# Reading a minibinder interface on tryptophan 2,3-dioxygenase

Target, from tryptophan 2,3-dioxygenase: MSGGCPYFEKKHLLFKSKLLRNEEEADDSQKGINKASEGGIIYGDYLQLDKVVTAQVLQSELKGNKIHDEHLFIVTHQAYELWFKQILWELDSVREIFISGHVSTSESKSTLTNISIRAVCLFFFLN

Starting binder: QPVDYGEKIVDEKVEEIKKITGGKSKEAEAIIELYRAIGKKMTEHLKDFNKNSSASQKILKMLQ

Predicted structure:
Amino acid sequence: MSGGCPYFEKKHLLFKSKLLRNEEEADDSQKGINKASEGGIIYGDYLQLDKVVTAQVLQSELKGNKIHDEHLFIVTHQAYELWFKQILWELDSVREIFISGHVSTSESKSTLTNISIRAVCLFFFLN
Amino acid sequence: QPVDYGEKIVDEKVEEIKKITGGKSKEAEAIIELYRAIGKKMTEHLKDFNKNSSASQKILKMLQ
């Protein structure tokens, strides 16, 4: 059961690499992104990246003695909290099935099994 | 002082499932166990990080 979700490792590194290159494309692709968003949403707005990447406030810097590694401490904890939130999201979805009283349907049992497996995979991914 | 931070988050959810199912469903028992495991993991996250980094301890002293 542990180690059944190795594909998570690679996708998150690629995502970060793309964010680092956004500045080089912003002035050319901003026009195309804005035009396409008449029926959609811009990537940064969809993910609310301005909130996510500005939520790192170093207390050591505010106190006048910057500790360089504090930024890593903050980002590491923020990442864990987001993954904990995802696991709770999956478990809460299972709980809603129990509350609804629809547990006995074949569709509900399949959904419950799939979501439960995903929660277990995410739990072991965070080991 | 989040000694049982994660456990408190999941406790009401666990009790709701127990009330609805009467504690007899194998599926309910499995989900309750997962809730409790993640609650403990959330709490352990703070404790393990504190143990494993001298930078973490400097930061935590500063935050008091």
């Amino acid at each position: 059961m542990s180690g059944g979700c190795p594909y998570f490792e690679k996708k998150h590194l690629l995502f970060k690499s793309k964010l680092l290159r956004n500045e080089e494309e912003a002035d050319d692709s901003q026009k195309g992104i804005n035009k396409a968003s008449e029926g959609g949403i811009i990537y940064g707005d969809y993910l609310q990246l301005d909130k996510v990447v500005t939520a790192q406030v170093l207390q050591s810097e505010l106190k006048g003695n910057k500790i360089h590694d504090e930024h890593l401490f903050i980002v590491t904890h923020q990442a864990y909290e987001l993954w904990f939130k995802q696991i709770l999201w999956e478990l809460d979805s299972v709980r809603e099935i129990f509350i609804s009283g629809h547990v006995s349907t074949s569709e509900s049992k399949s959904t419950l099994t799939n979501i439960s497996i995903r929660a277990v995979c995410l739990f072991f991914f965070l080991n | 002082q989040p000694v049982d931070y994660g456990e408190k988050i999941v406790d009401e959810k666990v009790e709701e499932i127990k009330k609805i199912t009467g504690g007899k469903s194998k599926e309910a028992e499995a989900i309750i166990e997962l809730y409790r495991a993640i609650g403990k993991k959330m709490t352990e996250h703070l404790k393990d990080f504190n143990k494993n980094s001298s930078a973490s301890q400097k930061i935590l002293k500063m935050l008091q």

The site is largely helical. Its hydrophobic stretch includes target F73, F84, L88, L91 and F98, with charged D92 and R95 alongside. The binder has 64 residues and three helices, and swap positions always refer to it. All structures and binding changes here are computed, not measured.

## 1. Positions 12 and 62

Swapping E to K at position 12 and M to L at position 62 is predicted to be harmless. Neither residue at 12 holds a target contact. In helix 3, L62 keeps target S60 but loses Q59 and K63, contacts that seem dispensable. The starting design stays.

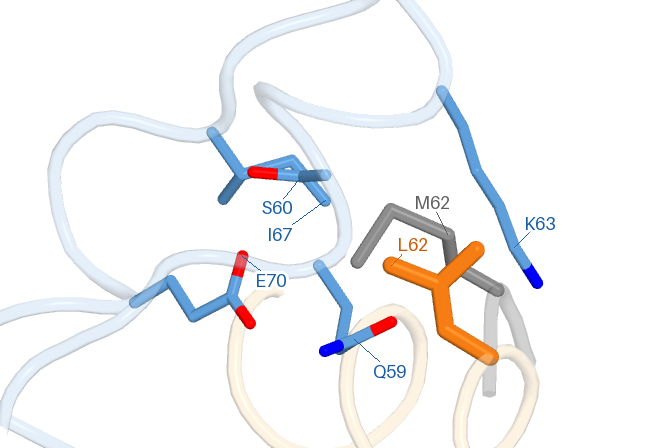
M to L at position 62 near target Q59, S60 and K63, with the old side chain gray, the new orange and the target blue. Only one of the repeated predictions is pictured each time, with dashes for its possible hydrogen bonds; the discussion ignores those that don't recur across predictions.

## 2. Positions 31, 45 and 62

The predicted effect of I to V at position 31, H to Q at 45 and M to F at 62 is neutral. V31 still meets target V94, and Q45 keeps Y80 and F84 while losing H77. F62 has no lasting contact, again suggesting that position contributes little. Nothing is kept.

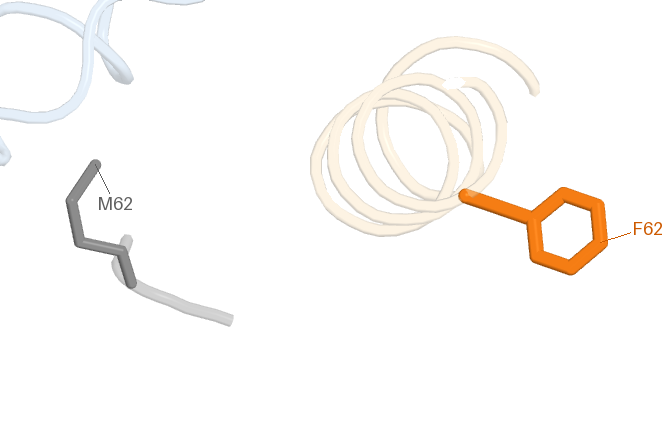
M to F at position 62, with the old binder overlaid on the new pose and no target residue close enough to show.

## 3. Positions 38, 59 and 60

A mutant with I to W at position 38, I to V at 59 and L to Q at 60 is predicted to bind worse. The original side chains cover target F84, I87 and F73. The mutant cannot be placed reliably, so crowding by tryptophan is only a guess.

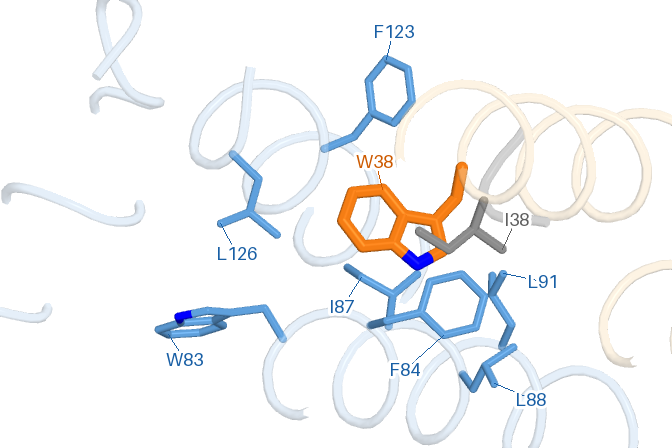
I to W at position 38, near target F84, I87 and F123.

## 4. Positions 38, 42 and 59

Swapping I to A at position 38, M to A at 42 and I to A at 59 is strongly disfavored by the calculation. No dependable pose emerges. Shortening three hydrophobic side chains together plausibly strips too much cover from target F73, F84, I87 and L88.

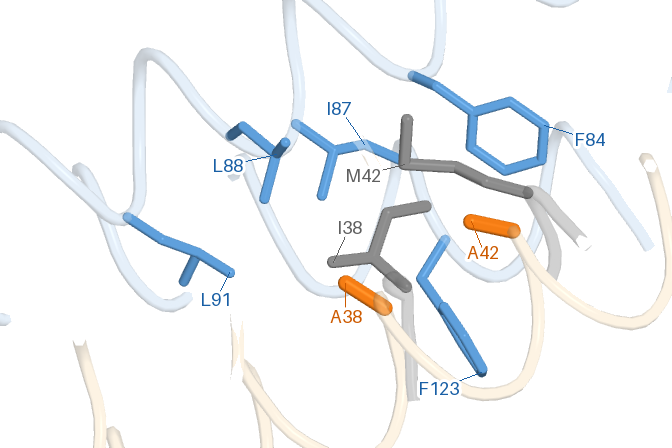
I to A at position 38 and M to A at 42, near target F84, I87 and L88.

## 5. Positions 49, 55 and 56

Together, F to H at position 49, A to P at 55 and S to E at 56 leave predicted affinity about level. H49 loses target T76 and H77, and P55 loses a faint touch on D69. Both H49 and E56 still rest on target F73, which may suffice. The swaps are dropped.

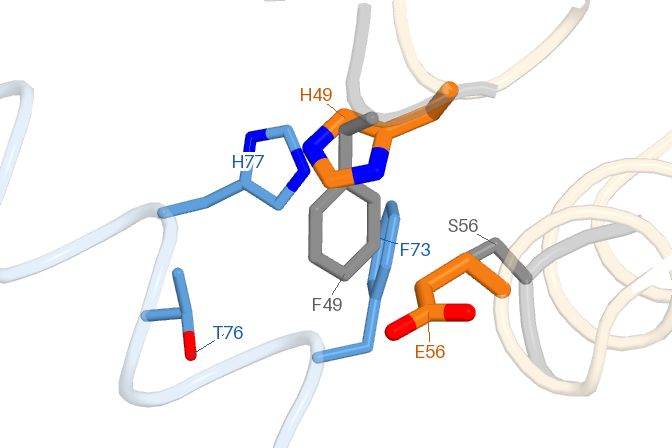
F to H at position 49 and S to E at 56, near target F73, T76 and H77.

## 6. Positions 34 and 63

L to V at position 34 with L to E at 63 is predicted to be harmless. V34 keeps target L91 but loses V120, and E63 leaves Q59. New contacts with target F98 and S116 may compensate. The start remains the best design so far.

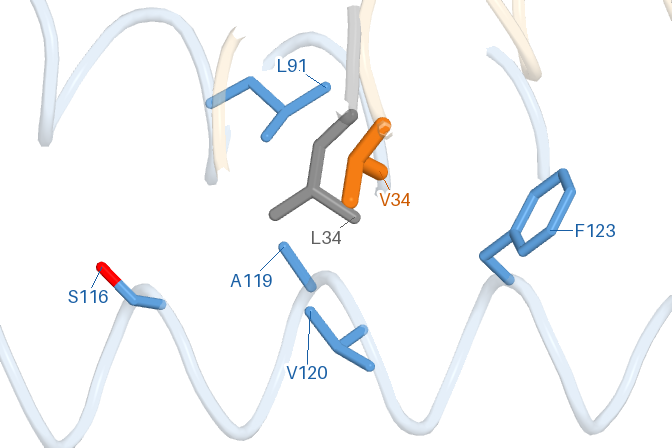
L to V at position 34, near target L91 and V120.

## 7. Positions 6, 13 and 16

G to P at position 6, K to E at 13 and E to Q at 16 are expected to enhance affinity greatly. P6 gains target F84. K13 pairs with target D92 but sits near the like-charged R95; E13 reverses this, taking over the R95 salt bridge from position 16.

The pose shifts, bringing helix 1 residues I9, V10 and V14 onto target L88, I87 and L91. This added hydrophobic packing may explain the gain, though no swap is isolated. All three carry forward.

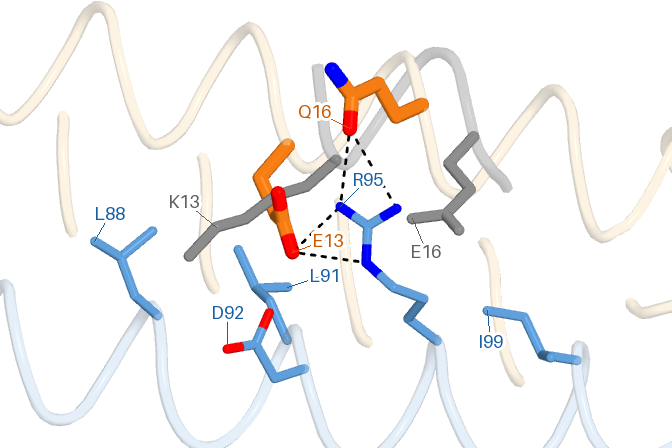
K to E at position 13 and E to Q at 16, near target D92 and R95.

## 8. Positions 9, 49 and 50

The predicted effect of I to L at position 9, F to V at 49 and N to Q at 50 is strongly negative. L9 keeps target L88, and Q50 keeps the hydrogen bond to H77. V49, however, loses target L72, F73 and T76. Since histidine was tolerated in the earlier pose, a ring's reach may matter here.

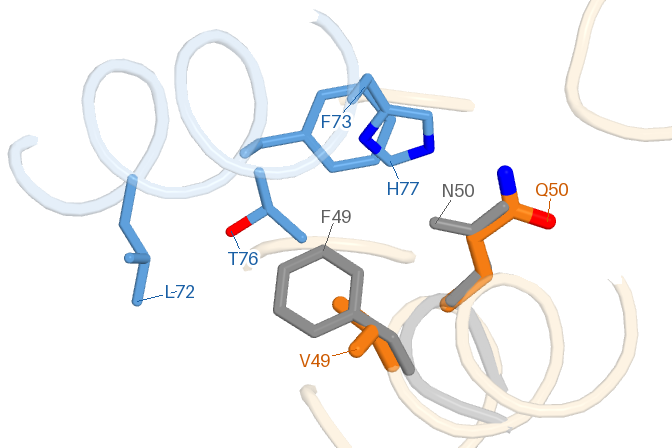
F to V at position 49 and N to Q at 50, near target L72, F73, T76 and H77.

## 9. Positions 38 and 45

Swapping I to S at position 38 and H to Q at 45 is predicted to be helpful. S38 keeps target L122 but gives up I87, A119 and F123. Q45 preserves the hydrogen bond to target Y80 and adds one to the L126 backbone, perhaps outweighing that lost packing. This mutant becomes the best design so far.

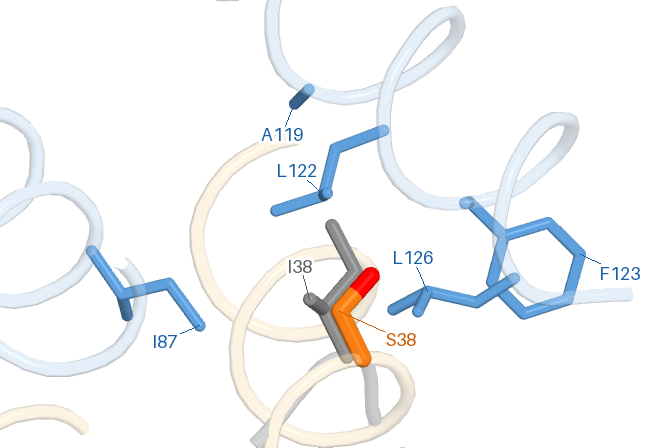
I to S at position 38, near target I87, A119, L122 and F123.

## 10. Positions 34 and 38

L to V at position 34 with S to W at 38 is expected to reduce affinity. V34 keeps target A119 but loses V120 and F123. W38 reaches beyond L122 to target W83, I87, F123 and L126, yet extra contact need not mean a better fit. Both mutants carrying this tryptophan fare worse.

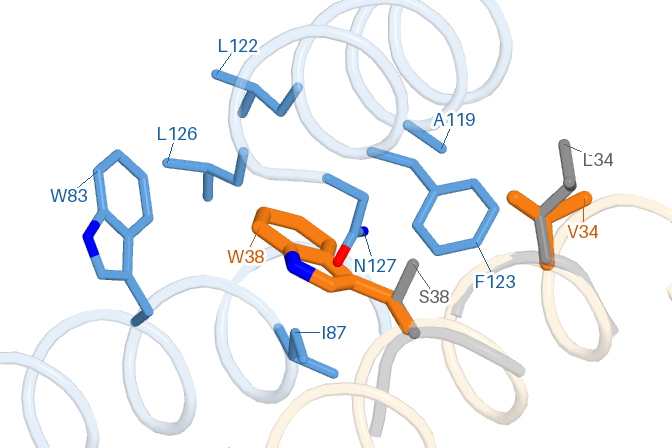
S to W at position 38 and L to V at 34, near target W83, I87, A119 and F123.

## 11. Positions 17 and 31

With I to D at position 17 and I to L at 31, the design is predicted to bind far worse. D17 gains a salt bridge with target R95 but loses L91, while L31 loses target L112. Putting a charge beside a hydrophobic patch may cost more than the ion pair returns.

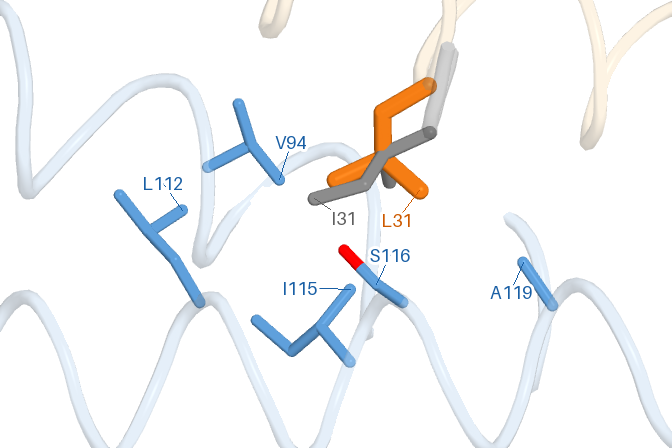
I to L at position 31, near target L112, I115 and S116.

## 12. Positions 3, 7 and 21

V to T at position 3, E to M at 7 and T to I at 21 are favored by the calculation. T3 loosens contact with target H77, and M7, like E7, only grazes F84. I21 gives target F98 a more hydrophobic partner, a plausible benefit. Elsewhere, binder V14 and I32 regain target L91 and V94. All three swaps are kept.

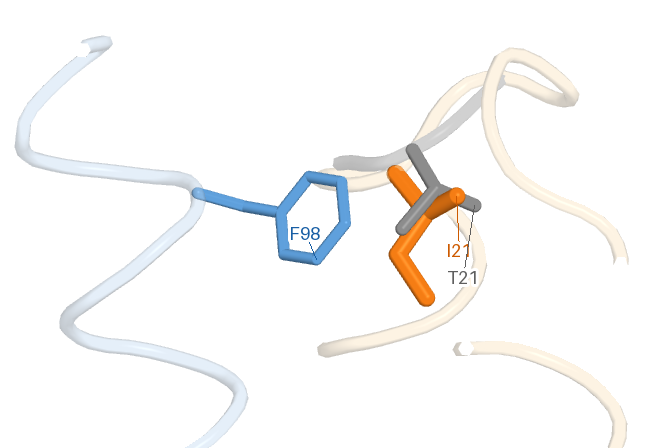
T to I at position 21, beside target F98.

## 13. Positions 17, 41 and 43

I to Y at position 17, K to W at 41 and T to M at 43 are predicted to be very harmful. Y17 and W41 add hydrogen bonds to target D92 and N127, and M43 settles against F84. But binder E13 loses its salt bridge and Q45 its hydrogen bonds, suggesting that the added bulk disturbs established pairings.

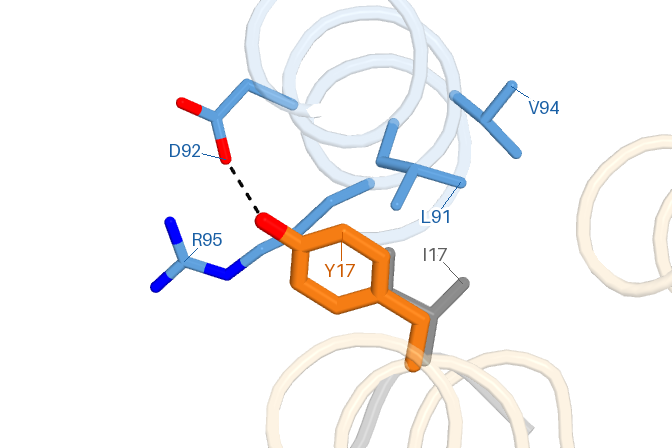
I to Y at position 17, near target L91, D92 and R95.

## 14. Positions 13 and 32

For E to P at position 13 with I to M at 32, the predicted effect is negative. M32 retains target L91 and V94. P13 touches target Y7 and L88 but loses L91 and the R95 salt bridge. Proline also lacks a backbone NH, so it may strain helix 1.

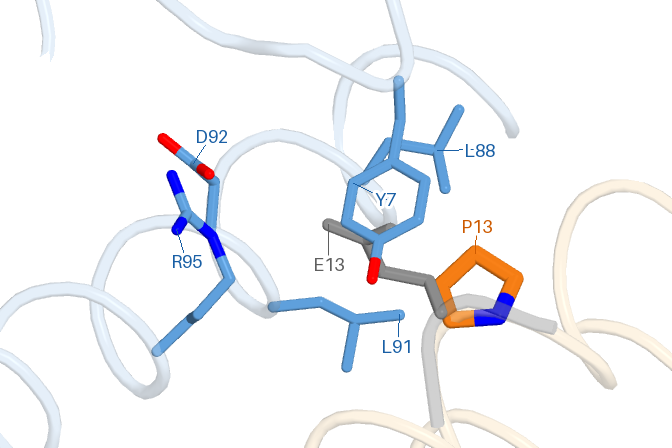
E to P at position 13, near target Y7, L88, L91 and R95.

## 15. Positions 35, 45 and 59

The calculation strongly disfavors Y to I at position 35, Q to I at 45 and I to K at 59. I35 keeps only target I87 and L91, losing tyrosine's wider packing and its hydrogen bonds to the I115 and A119 backbone. I45 likewise cannot make side-chain hydrogen bonds, and K59 leaves target E70 and F73 for I67. Any of these could contribute.

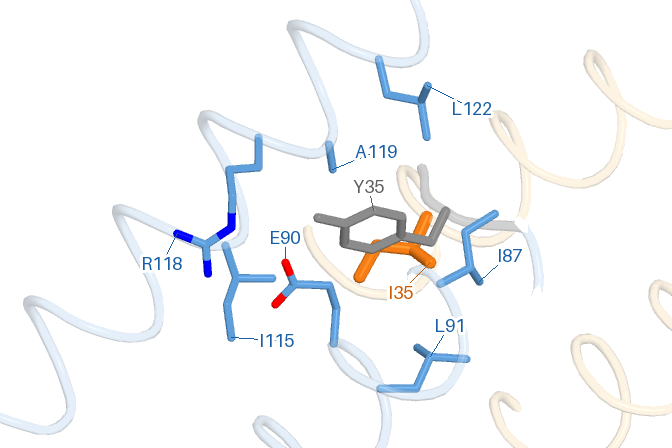
Y to I at position 35, near target I87, L91, I115 and A119.

## 16. Positions 7, 35 and 41

M to F at position 7, Y to D at 35 and K to E at 41 are expected to reduce affinity sharply. The pose is too uncertain for contacts to explain this. One suspect is D35, a short acid replacing a ring among target I87, L91 and L122.

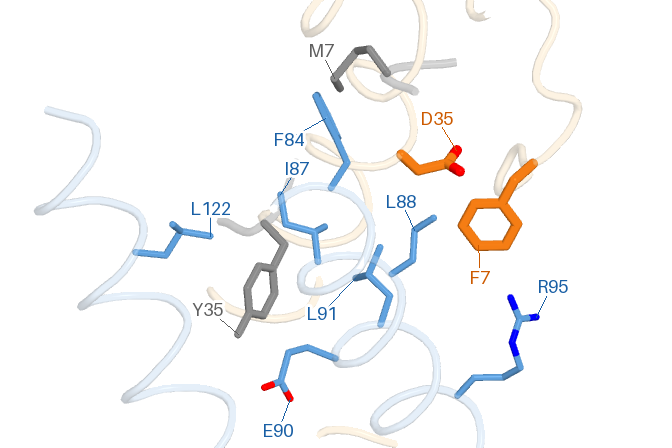
Y to D at position 35 and M to F at 7, overlaid on the earlier pose near target F84, I87, E90 and L91.

## 17. Positions 21, 27 and 42

The mutant with I to A at position 21, E to L at 27 and M to A at 42 is predicted to bind worse. A21 still meets target F98, and position 27 remains marginal. A42 keeps target Y80 and F84 but loses W83, I87 and L126, probably leaving a hollow. It is not kept.

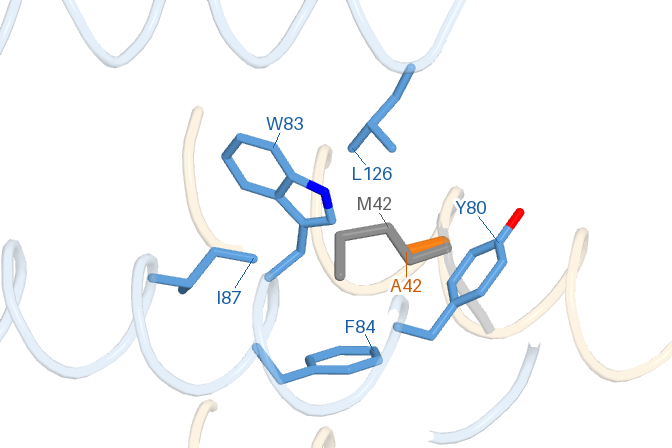
M to A at position 42, near target Y80, W83, F84, I87 and L126.

## What this target wants

The best design overall is mutant 12, which combines the swaps of mutants 7, 9 and 12 and is predicted to bind far better than the start.

Final binder: QPTDYPMKIVDEEVEQIKKIIGGKSKEAEAIIELYRASGKKMTEQLKDFNKNSSASQKILKMLQ

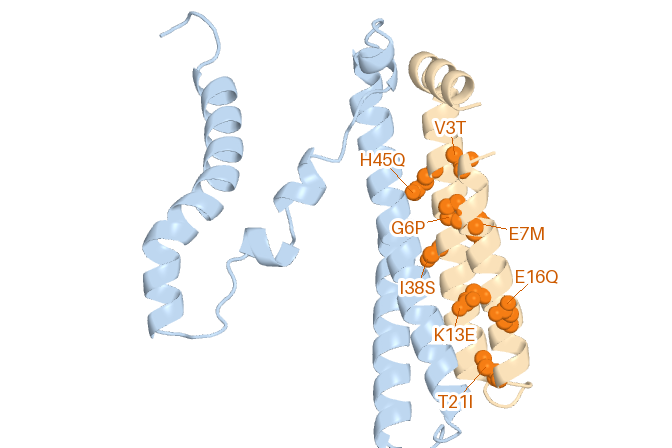
The final complex, with the target pale blue, the binder pale orange and changed side chains as orange spheres.

The predictions favor a hydrophobic face on helix 1, with P6, V10, I17 and I21 following the target from F84 to F98. In helix 2, they favor tyrosine at 35 to both pack and hydrogen bond, a long nonpolar side chain at 42, and a ring at 49. That ring and binder I59 cover target F73. The favored polar partners are binder E13 for target R95, and Q45 for target Y80 and the L126 backbone.

The calculations argue against tryptophan at 38, where serine suffices, as well as aspartate or tyrosine at 17, proline at 13, alanine at 42 and replacing Y35. Because the swaps come in groups, each single-position preference remains an inference.